Interviewer: The target is the minor capsid protein from Heyndrickxia: MMPHTVQLQSYSGSSRYGESYADPVTITHVRVVPKSQLKTQLTFGFNAETIDFASMLFIDVSTSKQITDGAEQDLKIVPKEKDKVIFKGKEYVIQSADELLAGDKVHHYECGLNGV

The starting nanobody, numbered sequentially like the target, is: QVQLQESGGGLVQAGGSLRLSCAASGTISYISAMGWYRQAPGKERELVAGITSRGTTNYADSVKSRFTISRDNAKNTVYLQMNSLKPEDTAVYYCAAAEFRFGEPDYWGQGTQVTVSS

Here is the predicted structure of the unmutated complex.
């Protein structure tokens, strides 16, 4: 079940004035497992103490969609380390972005998030 | 369809060691985590240990420091090294695997008996 919506801002660089990010892209039909629910919702009981993250984000290439010109389109954005994720008004940084493959194509992403 | 095959169970004296193996076979799947559960007679199944494709591990408190889970990604095989075994570790041990690291495991083995005698 992928009931959540996030905004993803791709990391574009660093300077002495801070980090730079692309404009937000809304991604629908994702799953966010927040810190308070990690122990109960992750398989095998993983939580922040065992996985180095405060929250997890799951994006399924076939189910998750991105919003382009006000409409859902097939997912094209690729979540990467250092990207910013906004969920329910809170900002996170992707600390890891694991790709799980079906043949030569990505089936889904599993991302570890930490708060800013 | 992914199939999980456990091996390495058996009878061992308290204080002894066993190494369980679980090999995944069948049509390839995108397994992000594998691990072990156990169930003793008359009790509910309980988590023993899990490992992600990146190597992150988790252990039940009752086995922490005595058991070690490891993974050979090239062989899609996980291992459970069980040291300092106690009679309360007696159970059927089940290998499990998950495509996503949320929810219940998608695939389960048939189980292997571990019996620890005093």
């Amino acid at each position: 079940m992928m009931p959540h919506t996030v905004q993803l801002q791709s990391y574009s660089g660093s300077s002495r004035y801070g980090e730079s990010y692309a404009d937000p892209v809304t991604i629908t039909h994702v799953r966010v497992v927040p810190k308070s629910q990690l122990k109960t919702q992750l398989t095998f009981g993983f939580n922040a103490e065992t996985i180095d993250f405060a929250s997890m984000l799951f994006i399924d290439v076939s189910t998750s969609k991105q919003i382009t010109d006000g409409a859902e389109q097939d997912l094209k954005i690729v979540p990467k380390e250092k990207d910013k994720v906004i969920f329910k008004g809170k900002e996170y940084v992707i600390q890891s972005a694991d790709e799980l493959l079906a043949g030569d194509k990505v089936h889904h992403y599993e991302c570890g998030l930490n708060g800013v | 369809q992914v199939q999980l095959q456990e091996s390495g169970g058996g009878l061992v004296q308290a204080g002894g060691s066993l190494r369980l193996s679980c090999a995944a076979s069948g049509t390839i799947s995108y397994i992000s985590a594998m691990g072990w559960y156990r169930q003793a007679p008359g009790k509910e199944r309980e988590l023993v240990a899990g490992i992600t494709s990146r190597g992150t591990t988790n252990y039940a408190d009752s086995v922490k420091s005595r058991f070690t889970i490891s993974r050979d990604n090239a062989k899609n095989t996980v291992y459970l090294q069980m040291n300092s075994l106690k009679p309360e570790d007696t159970a059927v041990y089940y290998c499990a695997a998950a495509e996503f690291r949320f929810g219940e495991p998608d695939y389960w083995g048939q189980g292997t008996q571990v019996t620890v005698s005093s």

Designer: All structures and binding effects here are predicted from modelled interfaces, not measured.

Interviewer: The first step is Y30V, in the binder's CDR1. What happens?

Designer: Y30V is predicted to strengthen binding and becomes the template, the design that new mutations build on. Tyrosine lies against target L100, A102 and H107, while valine touches L100, H107 and H108. A compact nonpolar side chain may fit this patch more easily than a bulky ring.

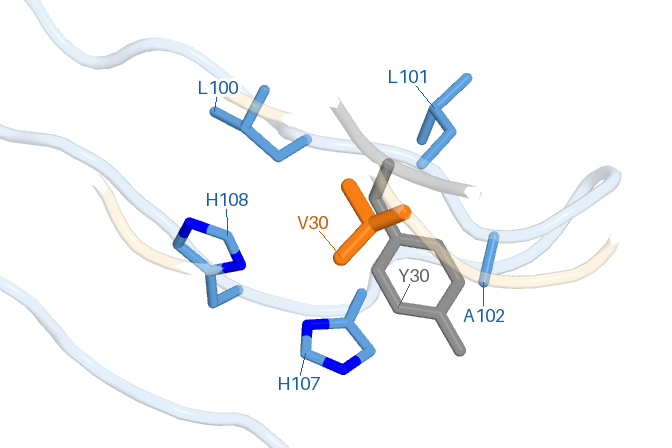
Y30V with target L100, L101, A102, H107 and H108, showing the old side chain in gray, the new in orange and target residues in blue. In every panel, a dashed line is a polar contact in that particular model; some don't hold up in repeat predictions, and the text doesn't count them.

Interviewer: What about S29F and A33V together, also in CDR1?

Designer: Computed binding goes up, and both join the template. Binder S29 has no steady contact, and phenylalanine only grazes target L101, A102 and G103. Valine at 33 keeps alanine's contact with target F44 and adds T43. The extra nonpolar surface probably helps, but neither mutation can be credited alone.

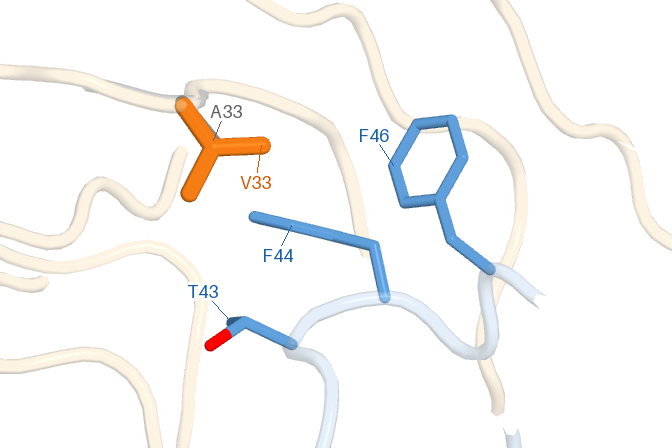
A33V with target T43, F44 and F46.

Interviewer: And T56Y, in CDR2?

Designer: It scores about level with the template, so threonine stays. Tyrosine gives up contact with target F46 to touch and hydrogen-bond with target D52, apparently an even trade.

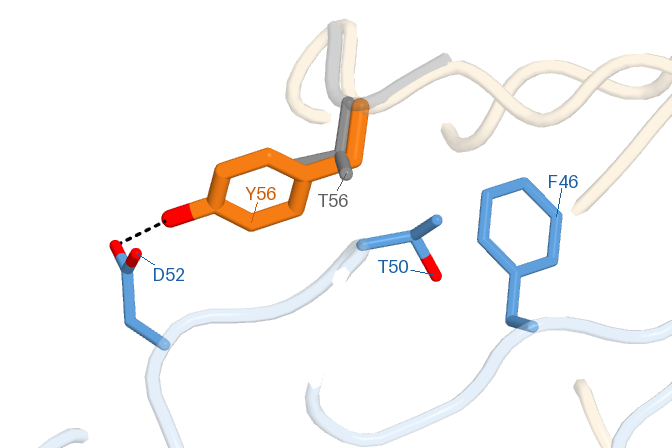
T56Y with target F46, T50 and D52.

Interviewer: How does G103R fare in the binder's CDR3?

Designer: It scores below the template. Glycine's backbone hydrogen-bonds to target T43 and to the backbone of target Q41, and arginine keeps only the T43 bond. A side chain here may keep the two backbones from approaching closely.

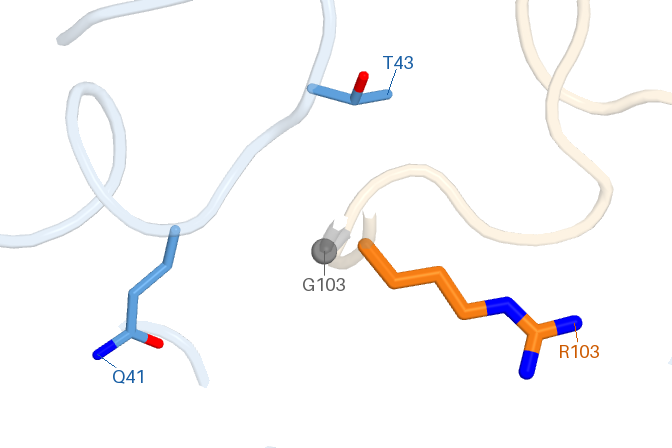
G103R with target Q41 and T43.

Interviewer: What does the framework mutation A96M do?

Designer: Computed binding drops sharply. Methionine touches target F44 as alanine does, but binder S32 loses target L100, and binder N58 loses its contacts with target G45 and T50. The longer side chain may crowd F44 and disturb the surrounding fit.

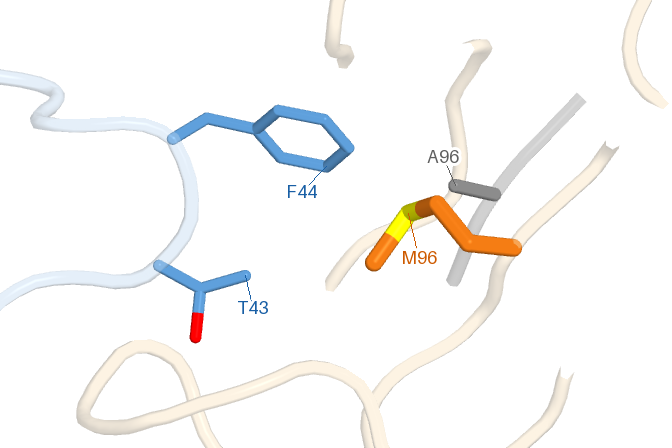
A96M with target T43 and F44.

Interviewer: And R101D, in CDR3?

Designer: It is predicted to weaken binding greatly. Arginine lies against target M56, F58 and E110, forms a salt bridge with E110, and bonds to target T43 through its backbone. The aspartate variant cannot be placed reliably. A short acid would plausibly lose that packing and repel E110.

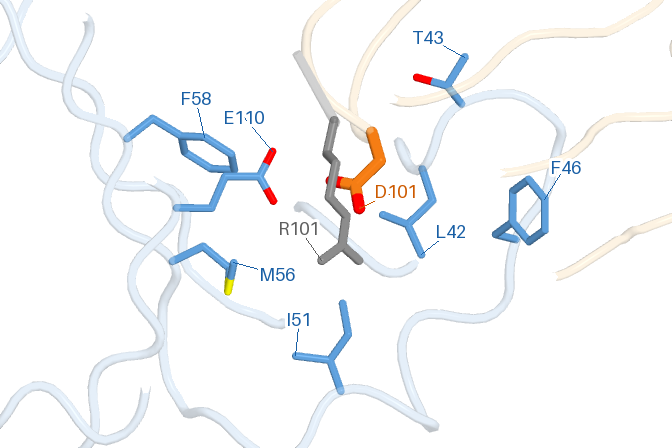
R101D with target L42, T43, F46, M56, F58 and E110.

Interviewer: What comes of G103N in the binder?

Designer: It scores far below the template. No dependable pose emerges, so the fate of glycine's bonds to target Q41 and T43 is unknown. Asparagine can often mimic glycine's backbone angles, so lack of room may be the problem.

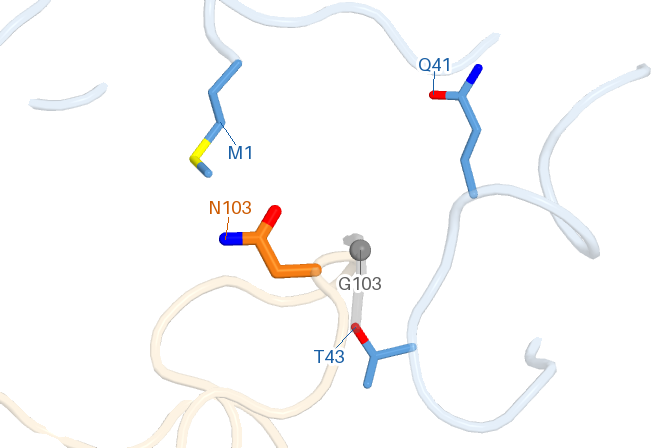
G103N laid onto the earlier design's pose, with target M1, Q41 and T43.

Interviewer: And G103Q?

Designer: Computed binding again falls steeply, and the pose is uncertain. With arginine, asparagine and glutamine all scoring lower, the loop seems to need glycine's small size or flexibility beside target Q41 and T43.

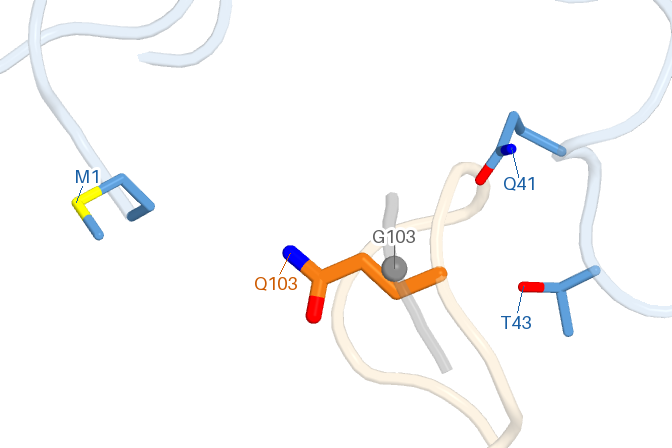
G103Q with target M1, Q41 and T43.

Interviewer: Back in CDR1, what about I28L?

Designer: I28L is predicted to weaken binding substantially. Isoleucine touches target A102, whereas leucine meets target M1 in a shifted pose, and binder V30 loses target L100, L101 and H107. The two side chains are the same size, so isoleucine's branching may help shape the loop.

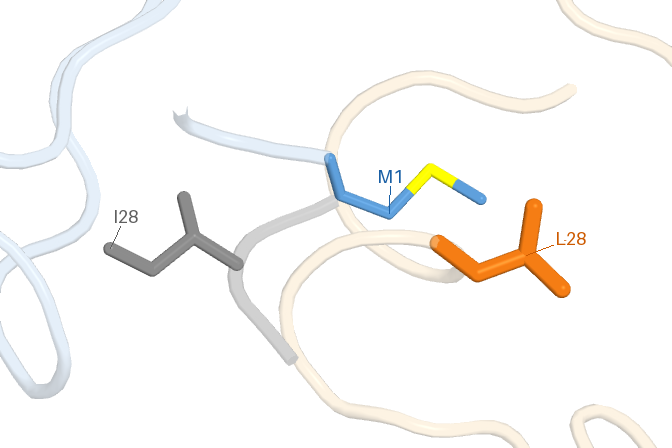
I28L with target M1, the old binder laid onto the new pose.

Interviewer: The next step pairs F100Y with F102I in CDR3. How does it compare?

Designer: The pair scores below the template. Tyrosine keeps the contacts with target M2, D60, H107 and H108 and adds a hydrogen bond to D60. Isoleucine keeps target R31, F58 and the bond to T43, but loses M2. Losing the ring at 102 may outweigh the new bond, though the two effects cannot be separated.

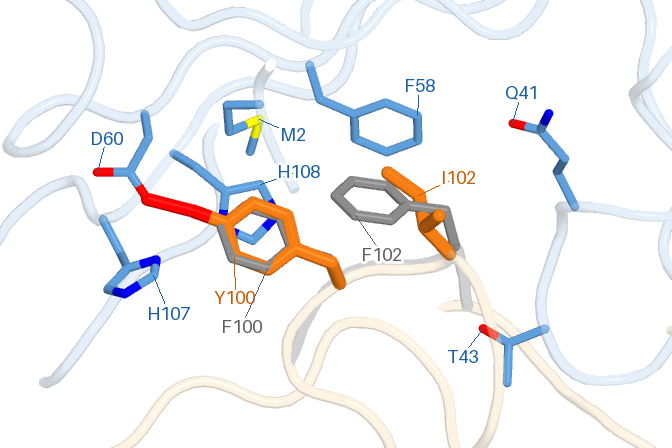
F100Y and F102I with target M2, T43, F58, D60, H107 and H108.

Interviewer: What happens with V30D in CDR1?

Designer: Computed binding goes far down. Aspartate still touches target L100 and L101, and even hydrogen-bonds to the L101 backbone, but loses valine's contacts with target A102 and H107. Binder I28 and S32 lose packing too. Burying a charge beside leucines probably costs more than those bonds return.

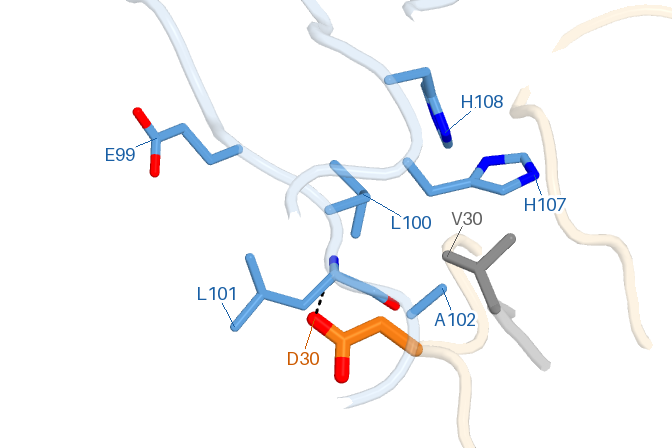
V30D with target L100, L101, A102 and H107.

Interviewer: And A96P, in the framework?

Designer: It scores far below the template. Alanine sits against target F44, while the proline variant has no trustworthy placement. Proline lacks a backbone NH and may distort the strand supporting that contact.

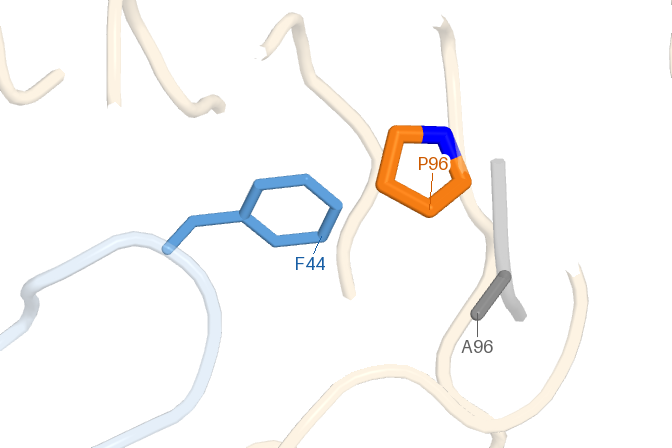
A96P with target F44.

Interviewer: How about G35K in CDR1 with F102N in CDR3?

Designer: Together they are predicted to weaken binding severely. Binder G35 just brushes target F44, and binder F102 lies against target M2, R31 and F58. The variant's pose is unresolved. Lysine may crowd F44, asparagine may forfeit the ring's packing, or both.

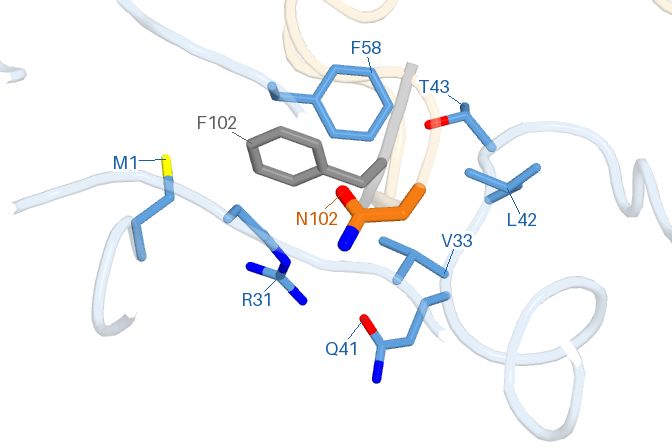
F102N laid onto the earlier design's pose, with target residues including R31, T43 and F58.

Interviewer: What does I28Y do in CDR1?

Designer: Computed binding falls a long way. Isoleucine's contact with target A102 disappears, and tyrosine finds no lasting partner. That small loss hardly explains so large a drop. As with leucine, the loop's shape may be involved.

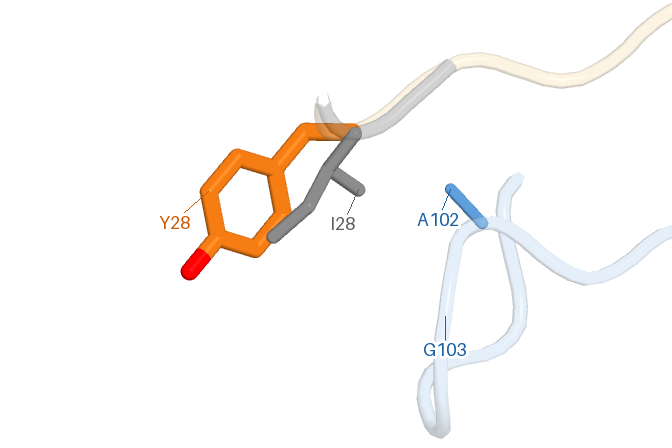
I28Y with target A102 and G103.

Interviewer: And S32L, in the same loop?

Designer: It scores far below the template. Serine rests against target L100, and the leucine variant yields no reliable complex. Although that neighbor is nonpolar, there may be too little space for a larger side chain.

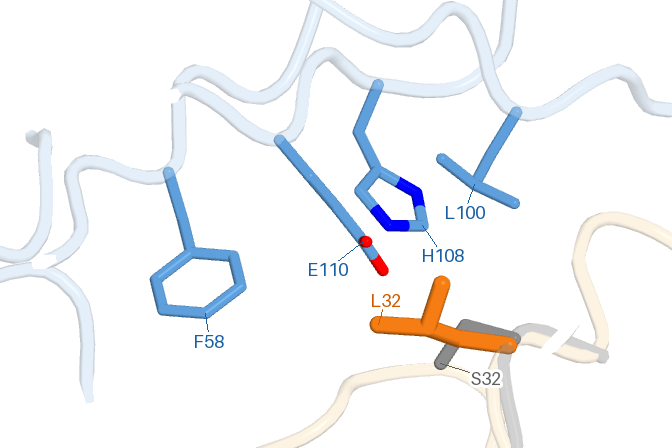
S32L laid onto the earlier design's pose, with target F58, L100, H108 and E110.

Interviewer: What if S32T is combined with R101Y?

Designer: Predicted binding is much weaker, and the placement is too uncertain to read contacts from. Threonine adds a methyl group where serine meets target L100, and tyrosine cannot replace arginine's salt bridge to target E110. Either could be responsible. The template still carries only S29F, Y30V and A33V.

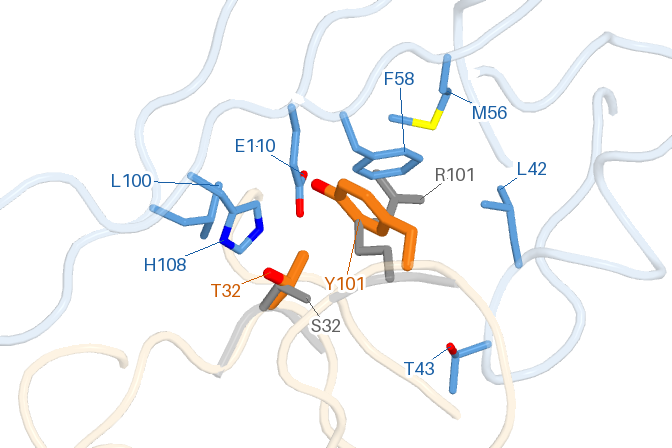
S32T and R101Y laid onto the earlier design's pose, with target M56, F58, L100 and E110.

Interviewer: How does G50D fare in CDR2?

Designer: G50D scores above the template and is carried forward. Glycine only skims target F44 and F46, whereas aspartate presses against F44 and hydrogen-bonds to the backbone of target G45.

The pose shifts as well. Binder V33 reaches target G45, binder L47 meets target L42, and binder N58 bonds to the backbone of target F46. Meanwhile binder I28 loses target A102, and binder V30 loses target L100 and L101. A closer fit around the target's F44 loop appears to outweigh those losses.

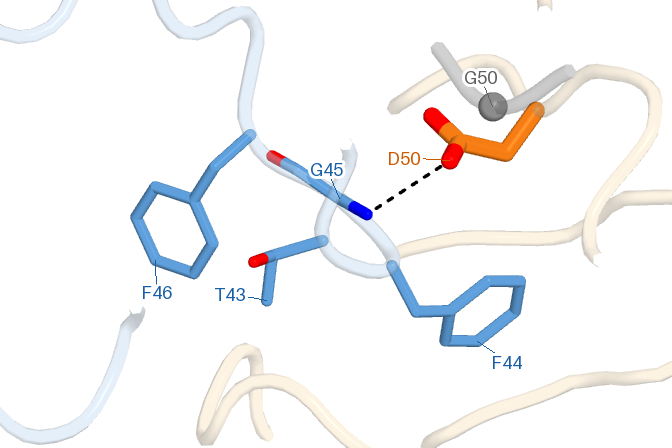
G50D with target T43, F44, G45 and F46.

Interviewer: Which design is best overall?

Designer: The one carrying S29F, Y30V, A33V and G50D. It scores far above the start, and its interface is predicted with confidence: QVQLQESGGGLVQAGGSLRLSCAASGTIFVISVMGWYRQAPGKERELVADITSRGTTNYADSVKSRFTISRDNAKNTVYLQMNSLKPEDTAVYYCAAAEFRFGEPDYWGQGTQVTVSS

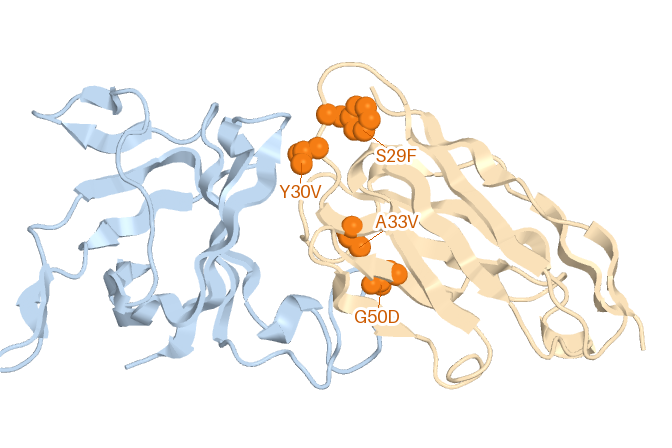
The whole final complex, with the target pale blue, the binder pale orange and the side chains that differ from the start as orange spheres.

Interviewer: So what does this target want from a binder?

Designer: The predictions favor a mostly nonpolar cradle for target F44, formed by binder V33, Y37, L47, A96, A98 and P105. Binder D50 and N58 add polar groups that hydrogen-bond to the backbone of the same target loop.

In CDR3, they favor arginine at 101, long enough to lie along target F58 and charged to pair with target E110. Phenylalanines flank it, with binder F100 against target M2, D60, H107 and H108, and binder F102 against target M2, R31 and F58. In CDR1, the preferred residues among those tried are isoleucine at 28, a compact nonpolar valine at 30 and a small serine at 32.

They disfavor replacing the binder's glycine at 103, adding bulk at 32 or 96, proline at 96, and an acid at 30 or 101. A new hydrogen bond alone does not ensure stronger predicted binding, and seems to help when packing around the target's F44 loop improves with it.